# Designing a nanobody against an acidic, loop-rich site

How does a binder grip a surface that is comfortable in water? The target is a cold-shock domain (CSD) protein from Nocardia, and the site consists largely of loops in which acidic side chains mix with prolines and other small nonpolar surfaces. Covering a carboxylate or a backbone amide strips away water, and the binder must repay that cost with polar partners and close packing.

Target sequence: METGTVWRWKPRNGTGVIKLDDADGTLVWFHLSDARGDLDIVTIAEGLPVEVEVEPIPRGECTCRAKSVHCRS

Starting nanobody (VHH): QLQLVESGGGLVQAGGSLRLSCTASGSTVGMGWFRQGPGKEREFVAYIRISSGKTYYADSVKGRFTISRDNAKNTLYLQMNSLKSEDTAVYYCAAVPRLLLSAYVWGKGTRVTVSS

Backbone model:
Amino acid sequence: METGTVWRWKPRNGTGVIKLDDADGTLVWFHLSDARGDLDIVTIAEGLPVEVEVEPIPRGECTCRAKSVHCRS
Amino acid sequence: QLQLVESGGGLVQAGGSLRLSCTASGSTVGMGWFRQGPGKEREFVAYIRISSGKTYYADSVKGRFTISRDNAKNTLYLQMNSLKSEDTAVYYCAAVPRLLLSAYVWGKGTRVTVSS
């Protein structure tokens, strides 16, 4: 699990981008179906702190995609 | 322009070992390996984030493959042990340029053939 913040969110598409807290600001693509726990169409917003399981698989304008996205406690 | 030069591919018997190398011409934030087997889509193999040294592996290679990097030589390695026929593929080096985090830059690939 790595930490980051929802950087872009397109609720109409159910897709977004997480910016990781790493030194380089790695961008991670996610879909609403990757959301877990209390994350859903209502709670996801730009600026939301999250935890993410990262796969270094390119999607969209990102070099990584999320395997799962969780609320940050 | 970031350029990647790969080497180390070849023919190897099942159960054998092979080491791939990839040298980057410029600064990267991450480097990794992908592969494309006959009739298959390109799939993720292994990746290393340069700043942290954090490594990622596909489940199919965990425990058999080790990714590493020599920062002084700007060179990425993939040590492949206990090779199986399923590992037969063209292996592509990939890197994320420091100045453009939106996409991988890809090498031309190196062929690995595992014979039974």

All structures and binding outcomes here come from computational prediction, not measurement. Each step mutates the incumbent, the best design so far, and is compared with it. Residues are numbered sequentially along each chain, not by an antibody scheme, and belong to the binder unless marked as the target's.

## Step 1: K54→I

K54, in the second binding loop (CDR2), rests against target E2. Under K54→I, interaction with the target is predicted to be disfavoured, so the start remains the incumbent. The isoleucine only grazes target E2. Looser packing or the lost positive charge may be responsible in this design.

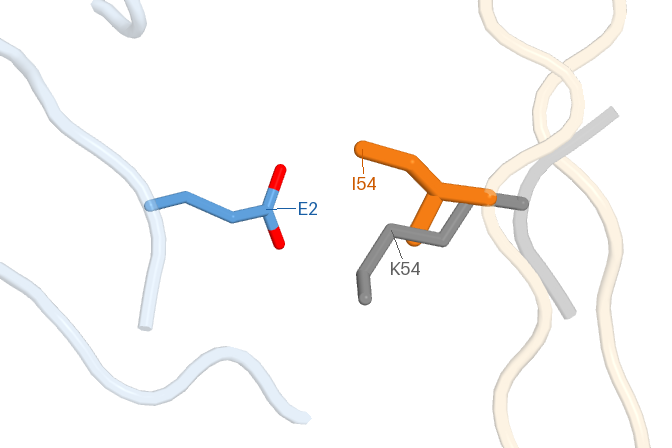
K54→I beside target E2, with the old side chain in gray, the new one in orange and target residues in blue. Dashes in these pictures mark polar contacts in a single prediction; the text counts only contacts that most of the models share.

## Step 2: K54→I and V96→I

The same mutation beside target E2 is paired with one in CDR3, where V96 lies against target T63. The predicted affinity of the pair trails the incumbent's by a wide margin. No reliable bound structure emerges. Since K54→I alone costs less, the extra carbon at position 96 probably adds to the damage, perhaps by crowding.

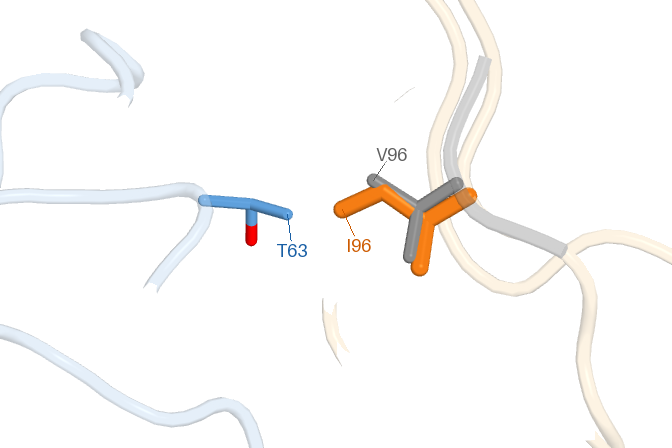
V96→I next to target T63.

## Step 3: Y104→P

Y104, in CDR3, hydrogen-bonds to the backbone of target P56 and T63 and presses against target P58 and T63. Once Y104→P is made, the modelled interaction is severely undermined. The binder cannot be placed with confidence. Proline has neither the aromatic ring nor the hydroxyl, and its constrained backbone may also distort the loop.

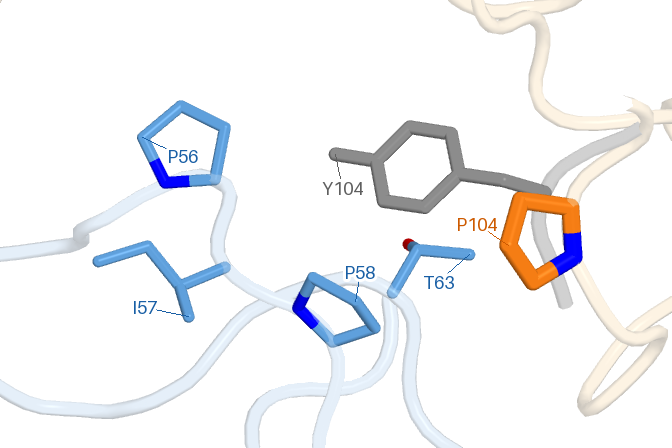
Y104→P laid onto the earlier design's pose, with target P56, I57, P58 and T63.

## Step 4: K54→Y

An aromatic ring replaces the lysine that contacts target E2. After K54→Y, the binder is expected to show a large loss in affinity. Its position on the target is uncertain, so contacts cannot explain the result, though the ring may be too bulky here.

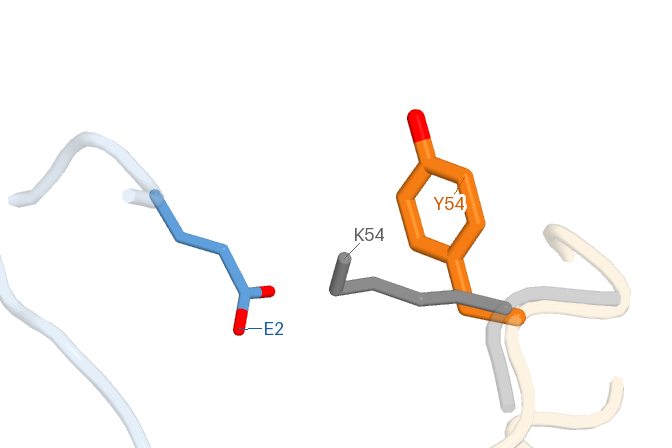
K54→Y beside target E2.

## Step 5: G30→A and L101→I

G30, in CDR1, has no consistent target contact, while L101, in CDR3, brushes target D24, G25 and T63. In this variant, predicted recognition of the target is better, and it becomes the incumbent. I101 keeps those light contacts and also reaches the edge of target L27. Alanine restricts the backbone more than glycine, and isoleucine branches closer to it than leucine, so either could steady a loop. This step cannot separate their effects.

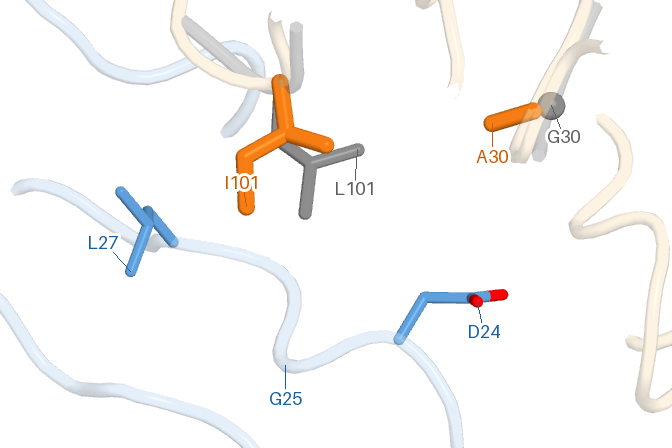
L101→I and G30→A, with target D24, G25 and L27.

## Step 6: I101→L

I101, lightly touching target D24, G25, L27 and T63, reverts to leucine while A30 stays. Under I101→L, interaction with the target is computed to be disfavoured, so I101 is kept. Leucine no longer reaches target L27, and F44 loses its contact with target I57. The reversal shows that isoleucine contributes, possibly by seating the binder better, but leaves the value of A30 open.

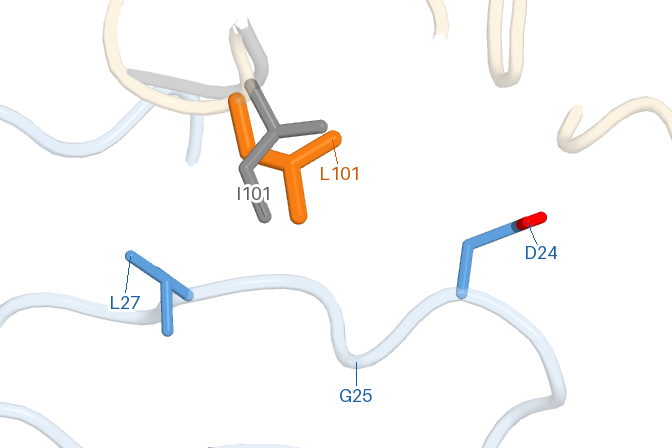
I101→L near target D24, G25 and L27.

## Step 7: L100→N

L100, in CDR3, makes no lasting contact with the target. The predicted affinity conferred by L100→N exceeds the incumbent's, and the new incumbent carries A30, N100 and I101. Asparagine makes no lasting contact either, so direct contacts do not explain the gain. A polar residue may suit this position better, or favour a useful loop shape.

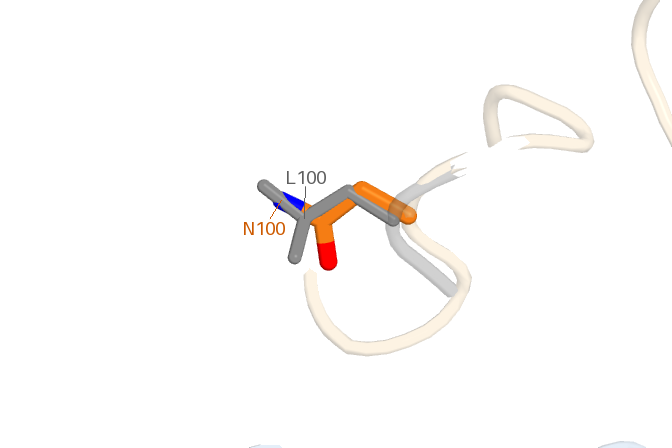
L100→N, with no target residue close enough to draw.

## Step 8: V96→S

The valine against target T63 becomes a smaller, polar serine. Once V96→S is made, the predicted interaction is greatly weakened. No dependable pose is found. Threonine offers a methyl group as well as a hydroxyl, and valine may supply nonpolar packing against it that serine cannot.

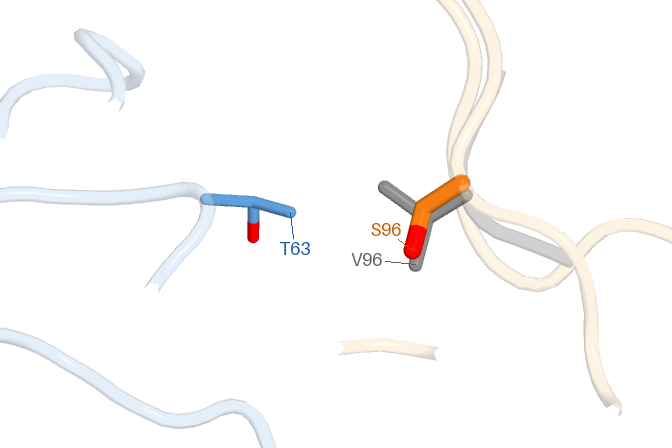
V96→S next to target T63.

## Step 9: V96→S and I101→T

V96 contacts target T63, and in the current incumbent I101 sits firmly against target L27. After both become polar, the binder is expected to show a large loss in affinity. The bound arrangement is unresolved. V96→S is already very damaging alone, so this says little about threonine at position 101.

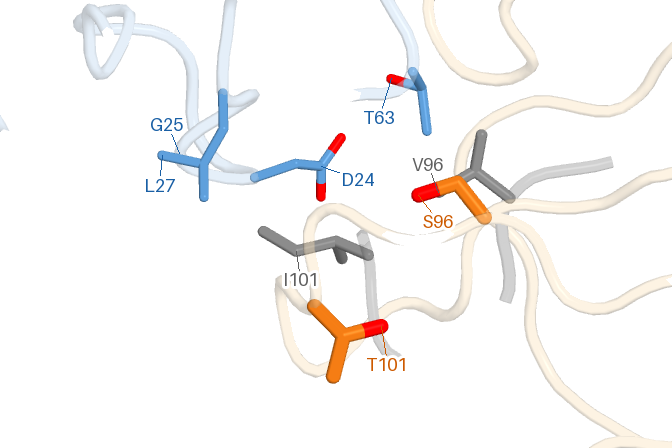
I101→T and V96→S, with target D24, G25, L27 and T63.

## Step 10: Y56→L

Y56, just past CDR2, hydrogen-bonds to target E2 and lies against target V54 and P56. In the Y56→L variant, predicted recognition is essentially intact, and the incumbent stays. Leucine keeps the packing without the hydrogen bond, suggesting that nonpolar coverage matters more here. Elsewhere, I101 loses its packing against target L27, and a backbone hydrogen bond between S102 and target C62 disappears, at no evident net cost.

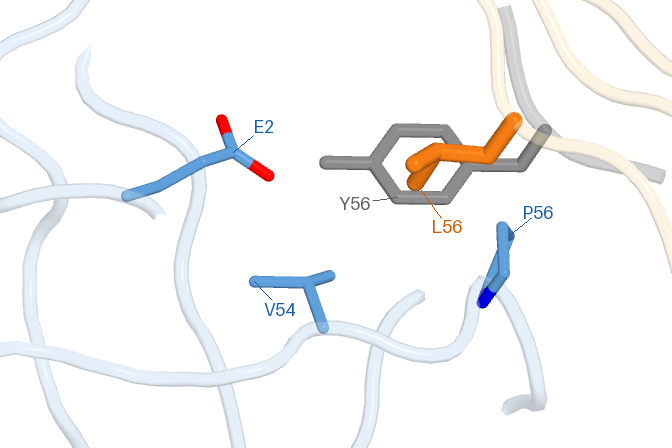
Y56→L with target E2, V54 and P56.

## Step 11: Y56→M and S102→D

Y56 contacts target E2, V54 and P56. S102, in CDR3, leans on target E61 and bonds backbone to backbone with target C62. Under the two mutations, the modelled interaction is about unaffected, and neither is carried forward. Methionine still covers target V54 and P56. D102 keeps serine's contacts but brings a negative charge close to target E61. The backbone bond, which needs no particular side chain, may explain this tolerance, though the mutations could also offset each other.

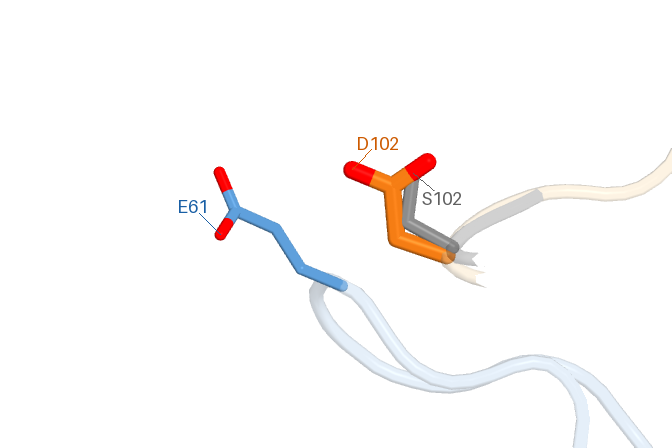
S102→D beside target E61.

## Step 12: Y56→N

A short amide replaces the tyrosine that spans target E2, V54 and P56. The predicted affinity conferred by Y56→N trails the incumbent's. Asparagine hydrogen-bonds to the backbone of target V54 and still meets target P56, but the packing against target V54 is gone, as are the bond to target E2 and the S102 bond to target C62. Leucine loses those same bonds without penalty, which points to reduced nonpolar coverage as the cause.

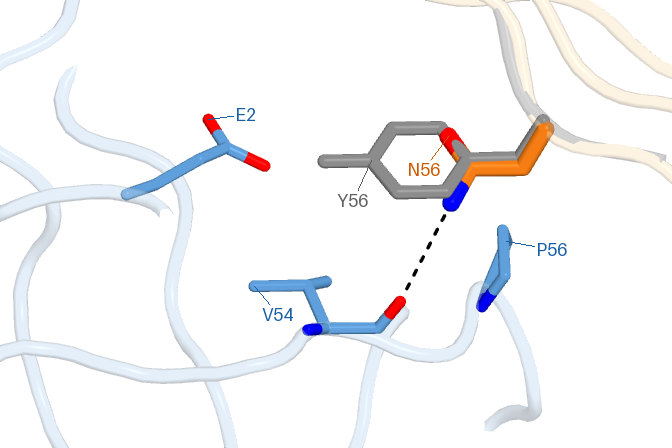
Y56→N with target E2, V54 and P56.

## Step 13: S51→K

S51, in CDR2, skims target A23 and D24. Once S51→K is made, the computed interaction is sharply undermined. Lysine nevertheless lies against target D24 and forms a salt bridge with it, while S102 loses its bond to target C62. These contacts do not fully explain so large a loss. The long side chain may shift the binder, or dehydrating the charges may cost more than pairing them returns.

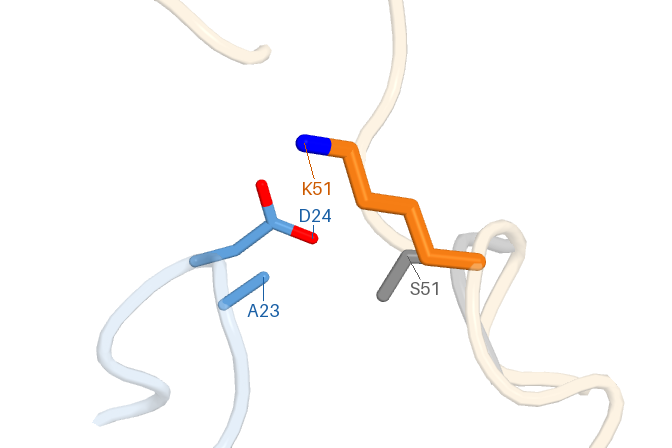
S51→K near target A23 and D24.

## Step 14: Y104→Q

Y104 bonds to the backbone of target P56 and T63 and rests on target P58 and T63. After Y104→Q, the binder is predicted to show a steep loss in affinity. No trustworthy complex results. Glutamine can donate hydrogen bonds and lacks proline's backbone constraint, so the likely deficit is the ring, which provides packing and positions the hydroxyl.

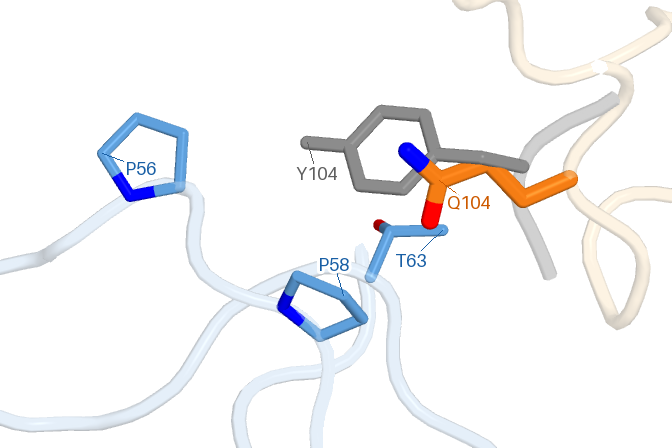
Y104→Q laid onto the earlier design's pose, with target P56, P58 and T63.

## Step 15: K54→I

K54 still rests against target E2, now in a binder carrying A30, N100 and I101. In the K54→I variant, predicted recognition is better, and I54 joins the incumbent. This time isoleucine sits fully against target E2, presumably along its methylene groups, whereas in step 1 it only grazes that residue. The intervening mutations may have adjusted how the binder sits. The same mutation can thus rank in opposite ways on different backgrounds.

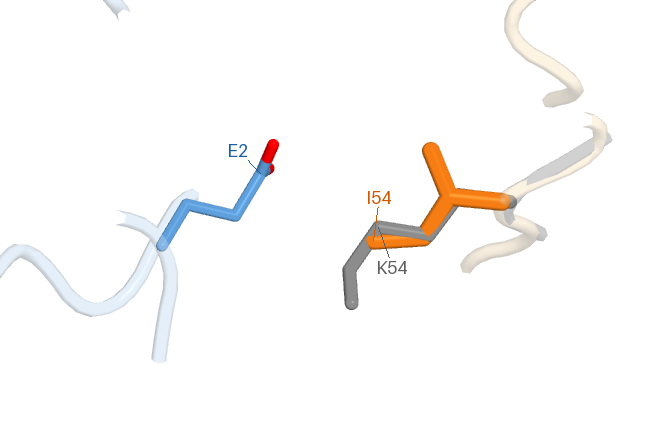
K54→I beside target E2.

## Step 16: V96→N

An amide of roughly similar size replaces the valine against target T63. Under V96→N, interaction with the target is predicted to be strongly disfavoured. The binder finds no well-defined placement. Together with the serine and isoleucine variants, this suggests that the position needs both nonpolar character and a compact shape.

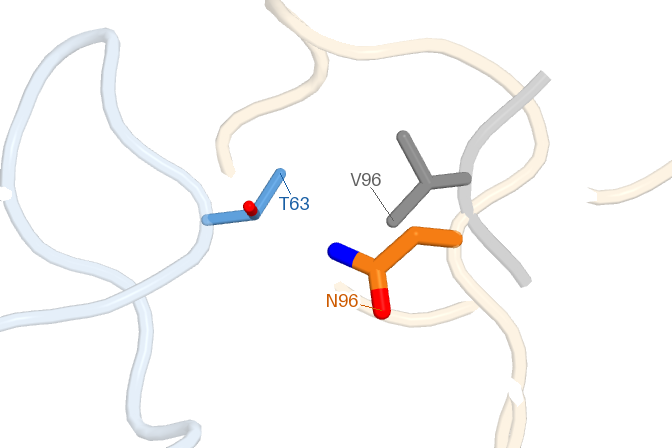
V96→N next to target T63.

## Step 17: Y104→P

Proline is tried in the current incumbent, where Y104 still engages target P56, P58 and T63. The computed affinity conferred by Y104→P falls far below the incumbent's. Again there is no reliable pose. The mutations gained since step 3 apparently cannot compensate for losing this tyrosine.

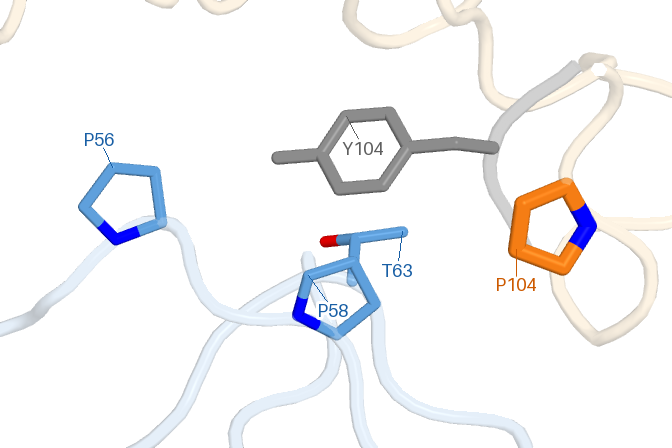
Y104→P with target P56, P58 and T63.

## Step 18: L99→E and Y104→R

Both mutations put charges into CDR3, where L99 has no regular target contact and Y104 meets target P56, P58 and T63. Once they are made, the modelled interaction is severely weakened. The new contacts cannot be read with confidence. The other replacements of Y104 make its loss the likely cause, but a contribution from E99 cannot be excluded.

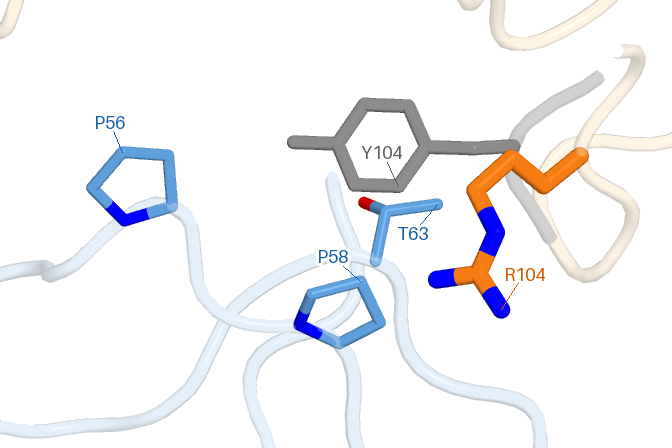
Y104→R with target P56, P58 and T63.

## Step 19: V29→K

V29, in CDR1, lies against target D24. After V29→K, the binder is expected to show a large loss in affinity. Lysine still touches target D24 but forms no salt bridge. Elsewhere, F44 loses its packing with target I57, and S102 with target E61. As at position 51, a long side chain near this aspartate may disturb the fit across the interface.

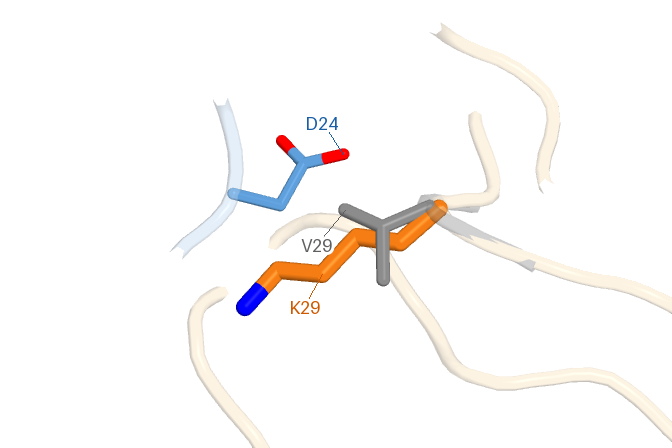
V29→K beside target D24.

## What this target wants from a binder

The best design overall is the incumbent from step 15, carrying G30→A, K54→I, L100→N and L101→I. It ranks far above the start, and its interface is predicted with confidence.

Final sequence: QLQLVESGGGLVQAGGSLRLSCTASGSTVAMGWFRQGPGKEREFVAYIRISSGITYYADSVKGRFTISRDNAKNTLYLQMNSLKSEDTAVYYCAAVPRLNISAYVWGKGTRVTVSS

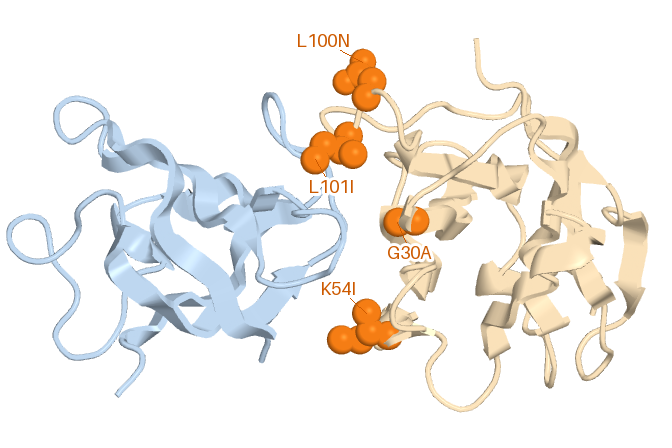
The final complex, with the target in pale blue, the binder in pale orange and side chains that differ from the start as orange spheres.

The predictions favour a CDR3 with tyrosine at 104, bonding to the target backbone while covering target P58 and T63, and a compact valine at 96 against target T63. They prefer isoleucine to leucine at 101, near target L27, and asparagine to leucine at 100. Position 56 appears to need a sizeable nonpolar surface over target V54 and P56, with its hydrogen bond dispensable. Isoleucine at 54 is favoured in the improved background but not in the starting one.

The rest of the modelled interface includes F34, F44 and Y47 over the target's P56–I57–P58 stretch, and the S102 backbone paired with target C62. Salt bridges join R49 to target E2 and D22, and R98 to target D24. These aromatics and arginines are never mutated, so their importance is inferred from contacts alone.

The predictions disfavour replacing Y104, making position 96 polar or probably larger, and placing tyrosine at 54 or asparagine at 56. They also disfavour lysine at 29 or 51: acidic as this site is, added positive charge appears to be no substitute for a side chain that fits.